A minibinder and its variants against a TipAS antibiotic-recognition domain

We begin with a minibinder of 73 residues, which lays its strands and its first helix against a largely helical target, a TipAS antibiotic-recognition domain-containing protein from Actinomycetes.

Here is the starting design: GRPRLNLREAMRRAARGEDAEGVLPLPGNGRLVFRVRRDPEDPRRVVIEAFREAPDGTLSPLFTAREPAPPPQ

And here is the target: MSMFEPTAHHQDFNRRDEKYDEYRAGHELIAKNLADLLRAGKEISDPDVQFWIGKHYAFVCQFWTPNKVAYKSLALTYIMDPAFNATYEAFEPGLAKFIQTAINIWANANLE

Modelled complex:
């Protein structure tokens, strides 16, 4: 429909945005803590696991505020997308599924 | 090409009927790209189509979400 091409070509923040490095560090902290809990044998419903899922949701909210269905859909990409899956599996084998299932519990309890 | 906005701004444009693209920066594995438009079945909502962008620019579909349209600006 619209074929307008604005001149704001510098809105890609991946390589030059100091907030990008902050986002990366925040995400890695969350993933590392969830990996430690998985390695310790914690269940997906464990309060510590759910606490860190809450931190993950807060991290996502920096970008948009997903409803229950949207957050569960994002979580499914950790299983369905090979690149996102590999990101989590590098922290700990099984982490992608651990996070995905923990998100389902958290979303049911906290989101509409 | 079309400028890529943050997702909230893309949603605001979509709520006004202006199809828009948003981006989320991701470490190392590419980017999330969102295509956002007004929901043709409910104008109080927007439809968000999410894709993963590979380094060569190829978009792989991930999910579709329907969210309340943000308030007018």
């Amino acid at each position: 429909m619209s074929m307008f091409e604005p001149t704001a070509h510098h809105q890609d923040f991946n390589r030059r945005d100091e907030k990008y490095d902050e986002y990366r560090a925040g995400h890695e902290l969350i993933a590392k803590n969830l990996a430690d809990l998985l390695r310790a044998g914690k269940e997906i419903s464990d309060p510590d696991v759910q606490f860190w899922i809450g931190k993950h949701y807060a991290f996502v909210c920096q970008f948009w505020t997903p409803n229950k269905v949207a957050y569960k859909s994002l979580a499914l990409t950790y299983i369905m997308d090979p690149a996102f899956n590999a990101t989590y599996e590098a922290f700990e084998p099984g982490l992608a599924k651990f996070i995905q299932t923990a998100i389902n519990i958290w979303a049911n309890a906290n989101l509409e | 090409g079309r400028p890529r906005l943050n997702l909230r701004e893309a949603m605001r444009r979509a709520a006004r009927g202006e199809d828009a693209e948003g981006v989320l920066p991701l470490p190392g594995n590419g980017r999330l790209v969102f295509r956002v438009r007004r929901d043709p079945e409910d104008p109080r909502r927007v439809v968000i189509e999410a894709f993963r962008e590979a380094p060569d620019g190829t978009l792989s579909p991930l999910f579709t979400a329907r969210e309340p349209a943000p308030p007018p600006q």

All the structures are computed, and every effect on binding is an estimate that no experiment has checked.

Let us see how the two fit together. From the binder's helix, L7 and R8 lean on target W64. On its first strand, L24 and P25 meet target F63, while L26 lies against target F84, as do binder L32, R52 and L62. The fourth strand runs along the target helix bearing A70, S73, L74 and T77. Each mutant is made from, and compared with, the best design so far, which I call the working design.

Taken alone, the R4H mutant may well bind less tightly than the starting design, according to the prediction. Binder R4 sits in a loop with no lasting contact to the target, and the histidine version cannot be placed reliably, so the contacts offer no explanation. We keep the arginine.

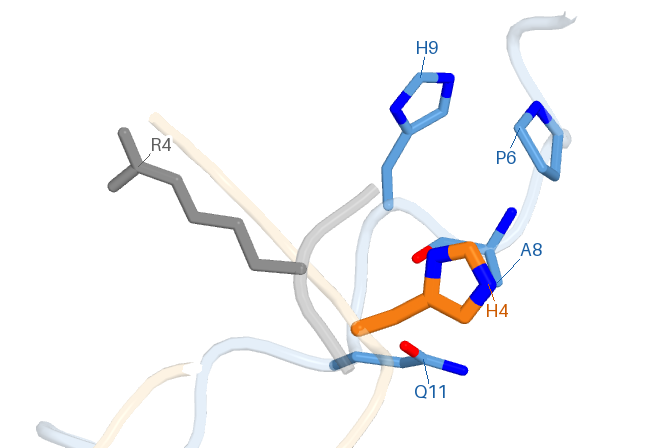
R4H, laid onto the earlier pose near target P6, A8, H9 and Q11, with the old side chain in gray, the new one in orange and target residues in blue. Here and below, any dashes link polar atoms that lie close in one sampled model; a bond that most other predictions lack is treated as absent in the text.

The mutant combining L62K and E67D behaves, in the model, as a compromised binder. Both positions are on the fourth strand, where L62 rests against target T77, D81 and F84, and E67 hydrogen bonds to target W64 and the backbone of N67. No trustworthy pose emerges. A charge at a partly nonpolar contact could be responsible, or an acid too short to reach its partners, and neither substitution is kept.

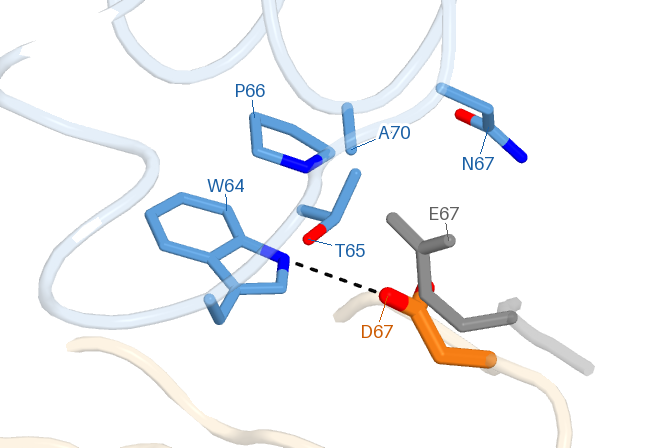
E67D beside target W64, T65, P66, N67 and A70.

Now the binder is altered by F63S, and its predicted grip is loosened. This is the binder's own F63, on the fourth strand, which covers target W64, S73, L74 and T77. The mutant's placement is uncertain, but serine is presumably too small and polar to replace the ring there. The phenylalanine stays.

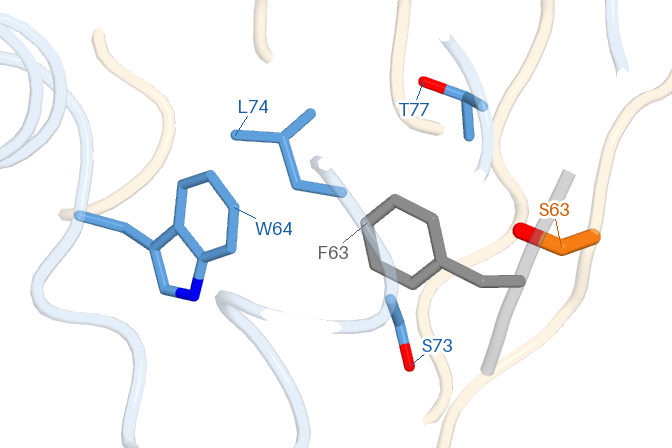
Binder F63S with target W64, S73, L74 and T77.

It would seem that L62R leaves the computed affinity lower. We give up the leucine that touches target T77, D81 and F84, and get no dependable pose in return. You might expect arginine to pair with D81, but this result, in keeping with the earlier lysine mutant, suggests that the nonpolar contact is worth more. We retain L62.

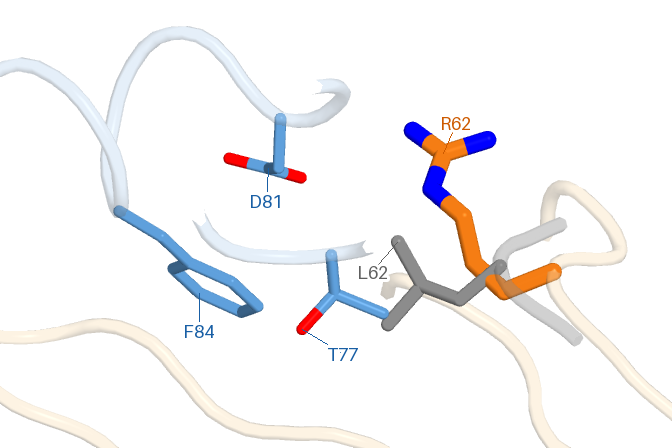
L62R next to target T77, D81 and F84.

On its own, R8Y is predicted to bind far less tightly than the working design. From the binder's helix, R8 lies against target W64 and hydrogen bonds to T65 and the backbone of C61. With tyrosine the model finds no convincing arrangement. Perhaps the rigid phenol cannot reproduce that mix of reach and hydrogen bonding in this setting. The starting design remains our working design.

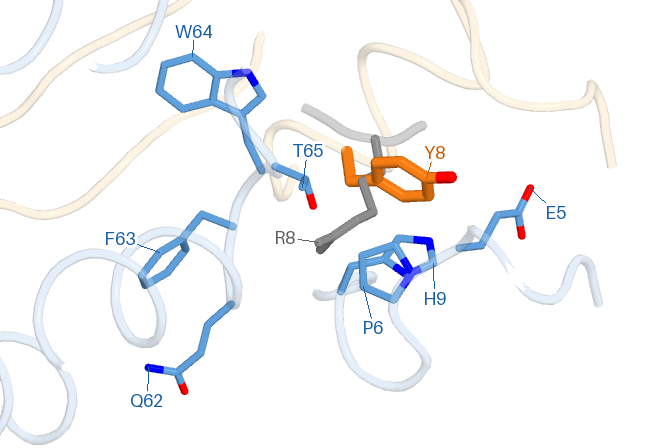
R8Y among target residues including H9, Q62, F63, W64 and T65.

The mutant carrying N29D and R31V behaves computationally as an improved binder. In its loop, N29 hydrogen bonds to target T87 and the backbone of A83, whereas D29 only grazes target R24. On the second strand, R31 has no stable partner, and V31 just brushes target F84.

Those light touches explain little, but the whole binder also shifts. Binder P27 gains target Y88, the backbone of G28 bonds to target E28, and I48 reaches target W64, while some contacts lapse, including that of binder L62 with target D81. The benefit may come from this reseating, though we cannot assign it to either substitution. Both enter the working design.

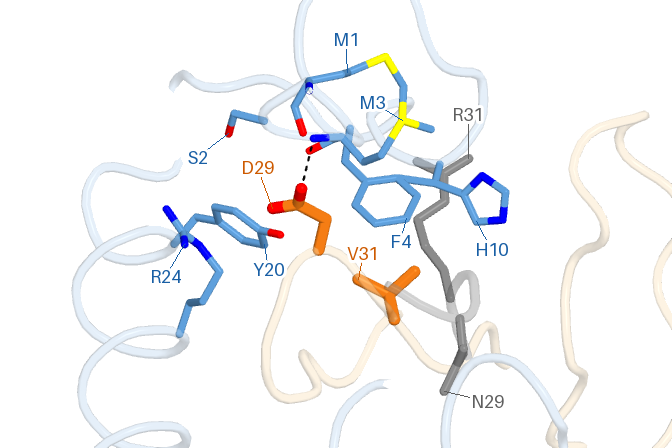
N29D and R31V, with the old binder laid onto the new pose, near target residues including H10, Y20 and R24.

We alter the binder by R8W and P27Y, and its modelled grip is greatly loosened. In the working design, R8 bonds to the backbone of target C61 and F63, and P27, on the first strand, nestles against target H27, T87 and Y88. The mutant has no reliable pose. Lost hydrogen bonds, crowding, or the loss of proline's backbone constraint could each contribute, and we drop the pair.

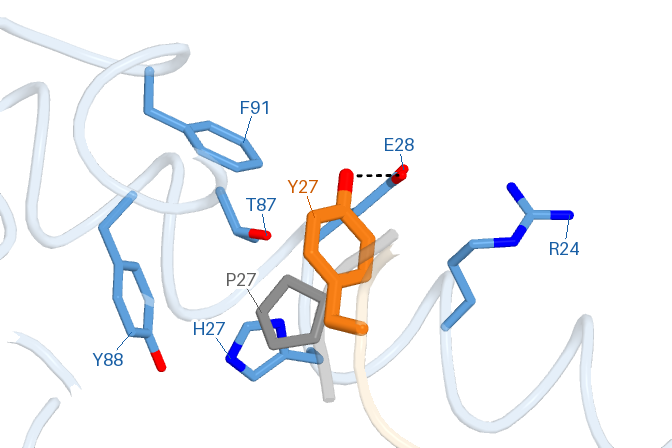
P27Y with target R24, H27, E28, T87, Y88 and F91.

It would seem that E67K leaves predicted affinity much lower. Binder E67 both touches and hydrogen bonds to target W64, and with lysine the complex cannot be modelled with confidence. A carboxylate can accept a hydrogen bond from tryptophan and a lysine side chain cannot, which may be why reversing the charge is so costly. We keep E67.

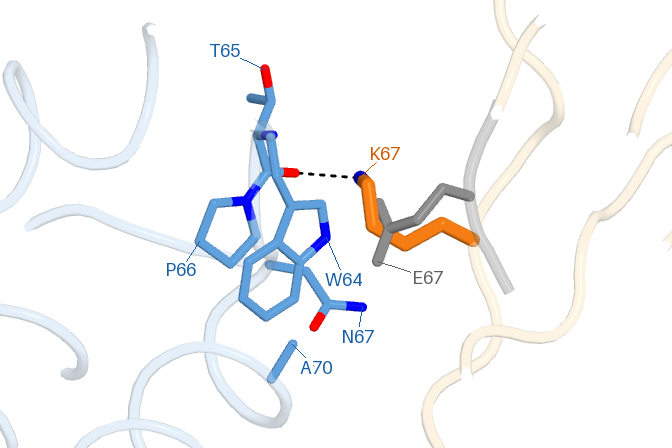
E67K near target W64, T65, P66, N67 and A70.

Taken alone, I48L is expected to bind about as tightly as the working design. Either side chain reaches from the third strand to target W64, so this contact appears indifferent to where the chain branches. With nothing gained, isoleucine stays.

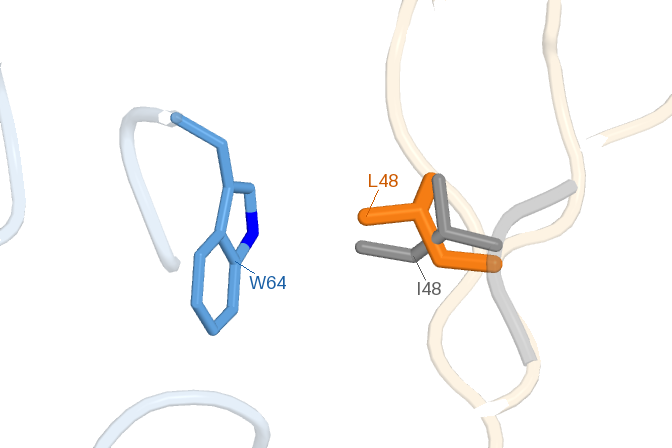
I48L alongside target W64.

The mutant with L24M and L26A comes out of the prediction as an improved binder. On the first strand, methionine keeps the leucine's contacts with target F63 and W64. Alanine still touches target F84 but lets go of Y78. Now notice the neighbour: binder P27 picks up both Y78 and F84. A smaller residue at 26 may let the proline settle in, although the flexible methionine could matter too. Some contacts disappear, including the bond from binder G28 to target E28. We carry both substitutions forward.

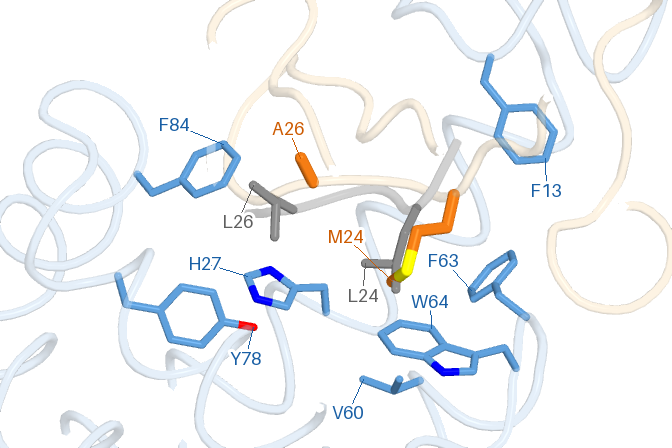
L24M and L26A among target F13, H27, V60, F63, W64, Y78 and F84.

The binder is next altered by L5V and D19P, and its computed grip stays about as it was. Both are loop positions. L5 only skims target H10, valine makes no persistent contact, and position 19 has none before or after. Little changes at the interface, and neither substitution is adopted.

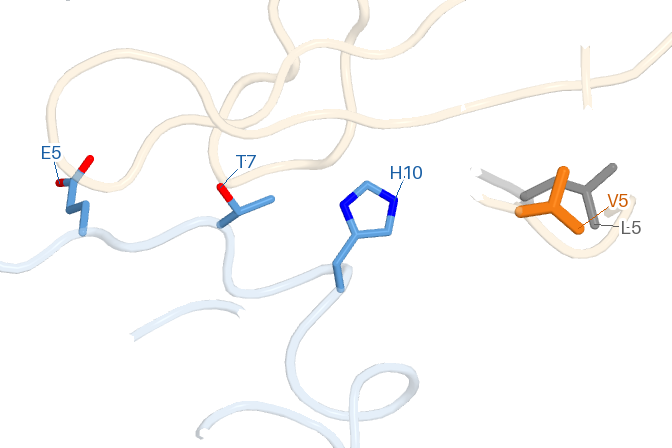
L5V near target E5, T7 and H10.

It would seem that G30S leaves the modelled affinity higher. On the second strand, serine keeps the backbone hydrogen bond that glycine makes to target Y20. The gains lie nearby, where binder D29 and E53 form backbone hydrogen bonds to target R15, and E53 adds a salt bridge to it. Serine allows the backbone less freedom than glycine, so it may steady this region in a shape that receives the arginine. S30 joins the working design.

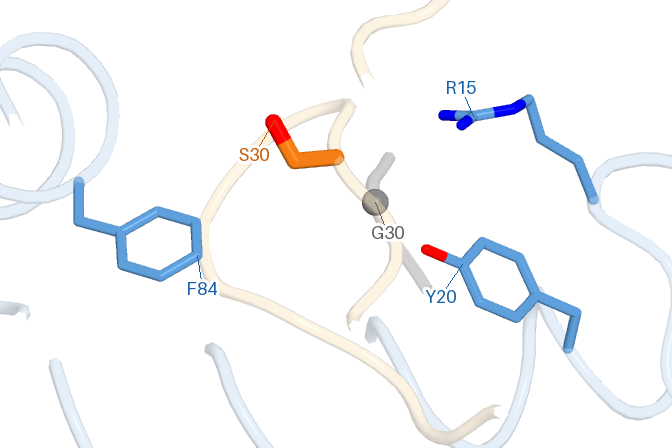
G30S with target R15, Y20 and F84.

Taken together, V23E and R52K are predicted to give about the same binding as the working design. On the first strand, position 23 trades packing against target F13 for a salt bridge with target R16. On the third, lysine preserves the arginine's salt bridge to target D81 and its contact with F84, but not with A83. Elsewhere, target R16 pairs with binder E53 yet comes close to the like charge of binder R4, and binder M24 and P25 lose some packing. Gains and losses plausibly cancel, and we leave the pair aside.

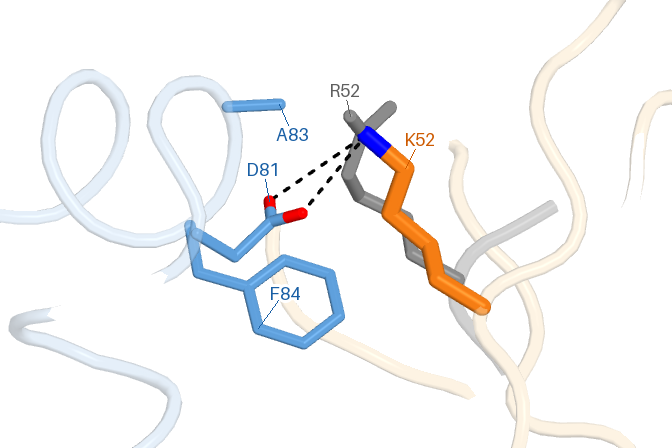
R52K beside target D81, A83 and F84.

Mutant A26W behaves in the model as a severely compromised binder. Where alanine touches target F84, tryptophan reaches H27, Y78, F84 and Y88, which sounds attractive. But binder P27 loses target Y78 and F84, and binder P25 loses target F59. The likely reading is that the large ring makes its contacts at the expense of the prolines on either side. We stay with alanine.

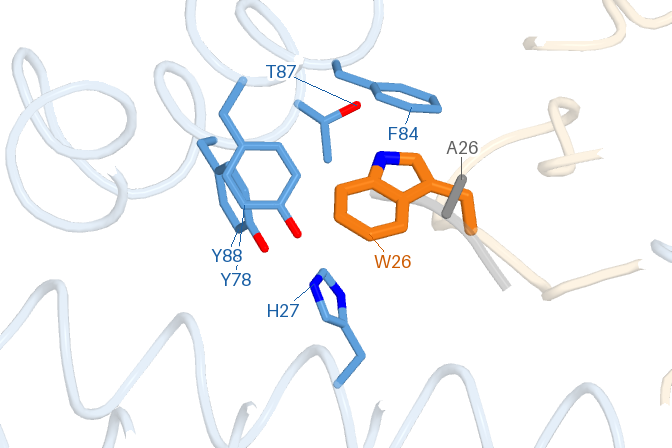
A26W among target H27, Y78, F84, T87 and Y88.

Altering the binder by A65L tightens its predicted grip. On the fourth strand, alanine hardly reaches target A70, while leucine rests properly against it. Here a larger nonpolar side chain seems to fill available space, enough to outweigh the contacts lost between binder M11 and target W64, and between binder E67 and target N67. L65 is carried forward.

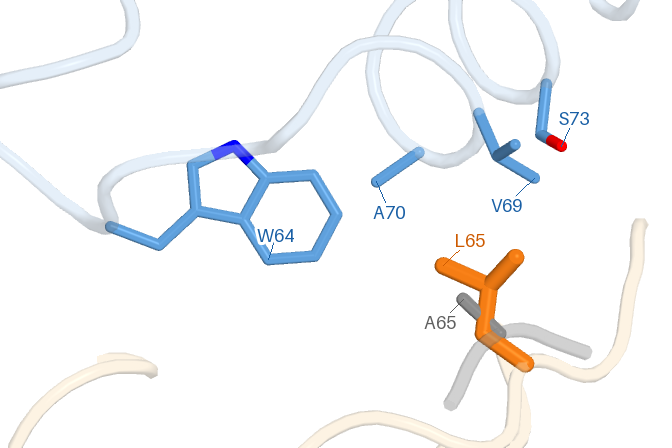
A65L with target W64, V69, A70 and S73.

It would seem that R8F with P25Y leaves the expected affinity about where it was. F8 still lies against target F63 and W64 but lacks the arginine's hydrogen bonds to C61, F63 and T65. Y25 keeps the proline's contacts with target Y23, F59 and F63, gives up F13, and adds Y20, R24 and H27. The tyrosine may be compensating for a loss at position 8, or phenylalanine may simply be tolerated in this background. We cannot tell from the pair, and the working design is unchanged.

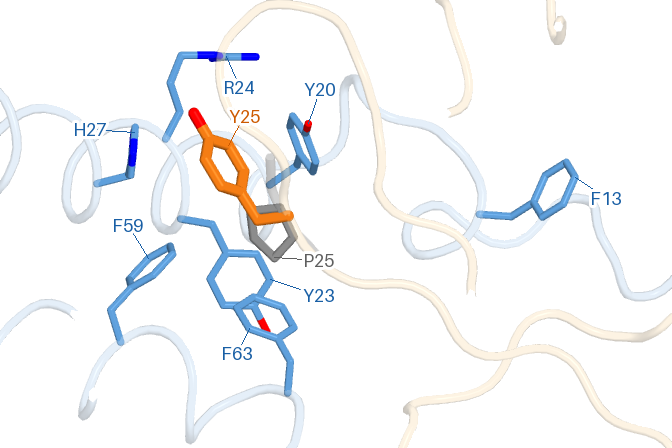
P25Y among target F13, Y20, Y23, R24, H27, F59 and F63.

Taken alone, M24W may well bind far less tightly than the working design, the prediction tells us. Methionine lies against target V60 and F63, while tryptophan holds only F63. The binder shifts, with P25 losing target F13 and F59, and P27 losing target Y78. The bulky ring probably levers the first strand out of its seat, so we keep methionine.

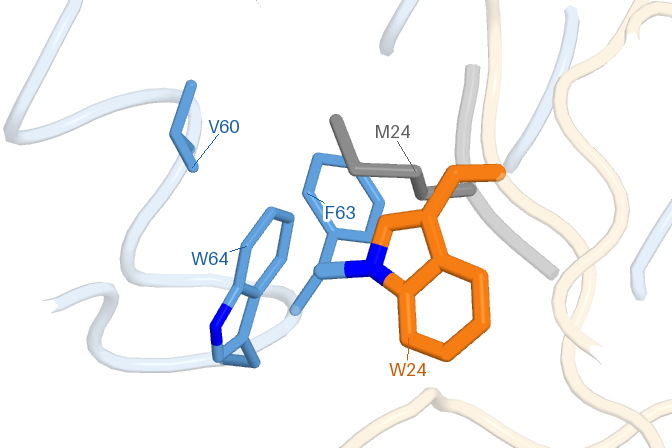
M24W next to target V60, F63 and W64.

The best design overall is therefore the one reached with A65L. It carries L24M, L26A, N29D, G30S, R31V and A65L, has a confidently modelled interface, and is predicted to bind far better than the start.

Here is its sequence: GRPRLNLREAMRRAARGEDAEGVMPAPGDSVLVFRVRRDPEDPRRVVIEAFREAPDGTLSPLFTLREPAPPPQ

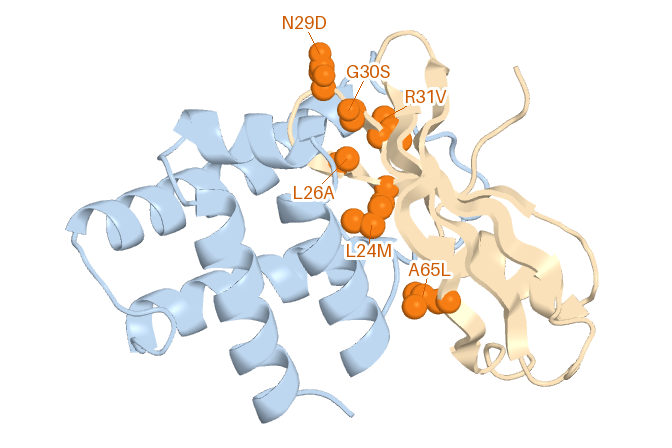
The whole final complex, with the target in pale blue, the binder in pale orange and side chains that differ from the start as orange spheres.

So what does this target want from a binder? The predictions favor a first strand that fits closely against its aromatic surface: flexible M24 on target V60 and F63, P25 among target F13, Y23, F59 and F63, and a small A26 beside P27, which meets target H27, Y78, F84, T87 and Y88. Along the fourth strand they favor nonpolar side chains, with binder L62, F63 and L65 covering the target from A70 to F84.

Around that packing, they favor well-placed polar groups. Binder R8 bonds to the target backbone near W64, E67 bonds to target N67, and a positive residue at 52 pairs with target D81. They also favor D29 and V31, tested only as a pair, with S30 between them, a stretch that joins binder E53 in holding target R15 and Y20.

They count against tryptophan at binder 24 or 26, positive charge at 62 or 67, serine at 63 and, for unclear reasons, histidine at 4. An aromatic residue at 8 is risky, breaking even only as phenylalanine alongside P25Y. Above all, the predictions favor added bulk where there seems to be room, as at 65, and disfavor it where it costs the first strand its close fit.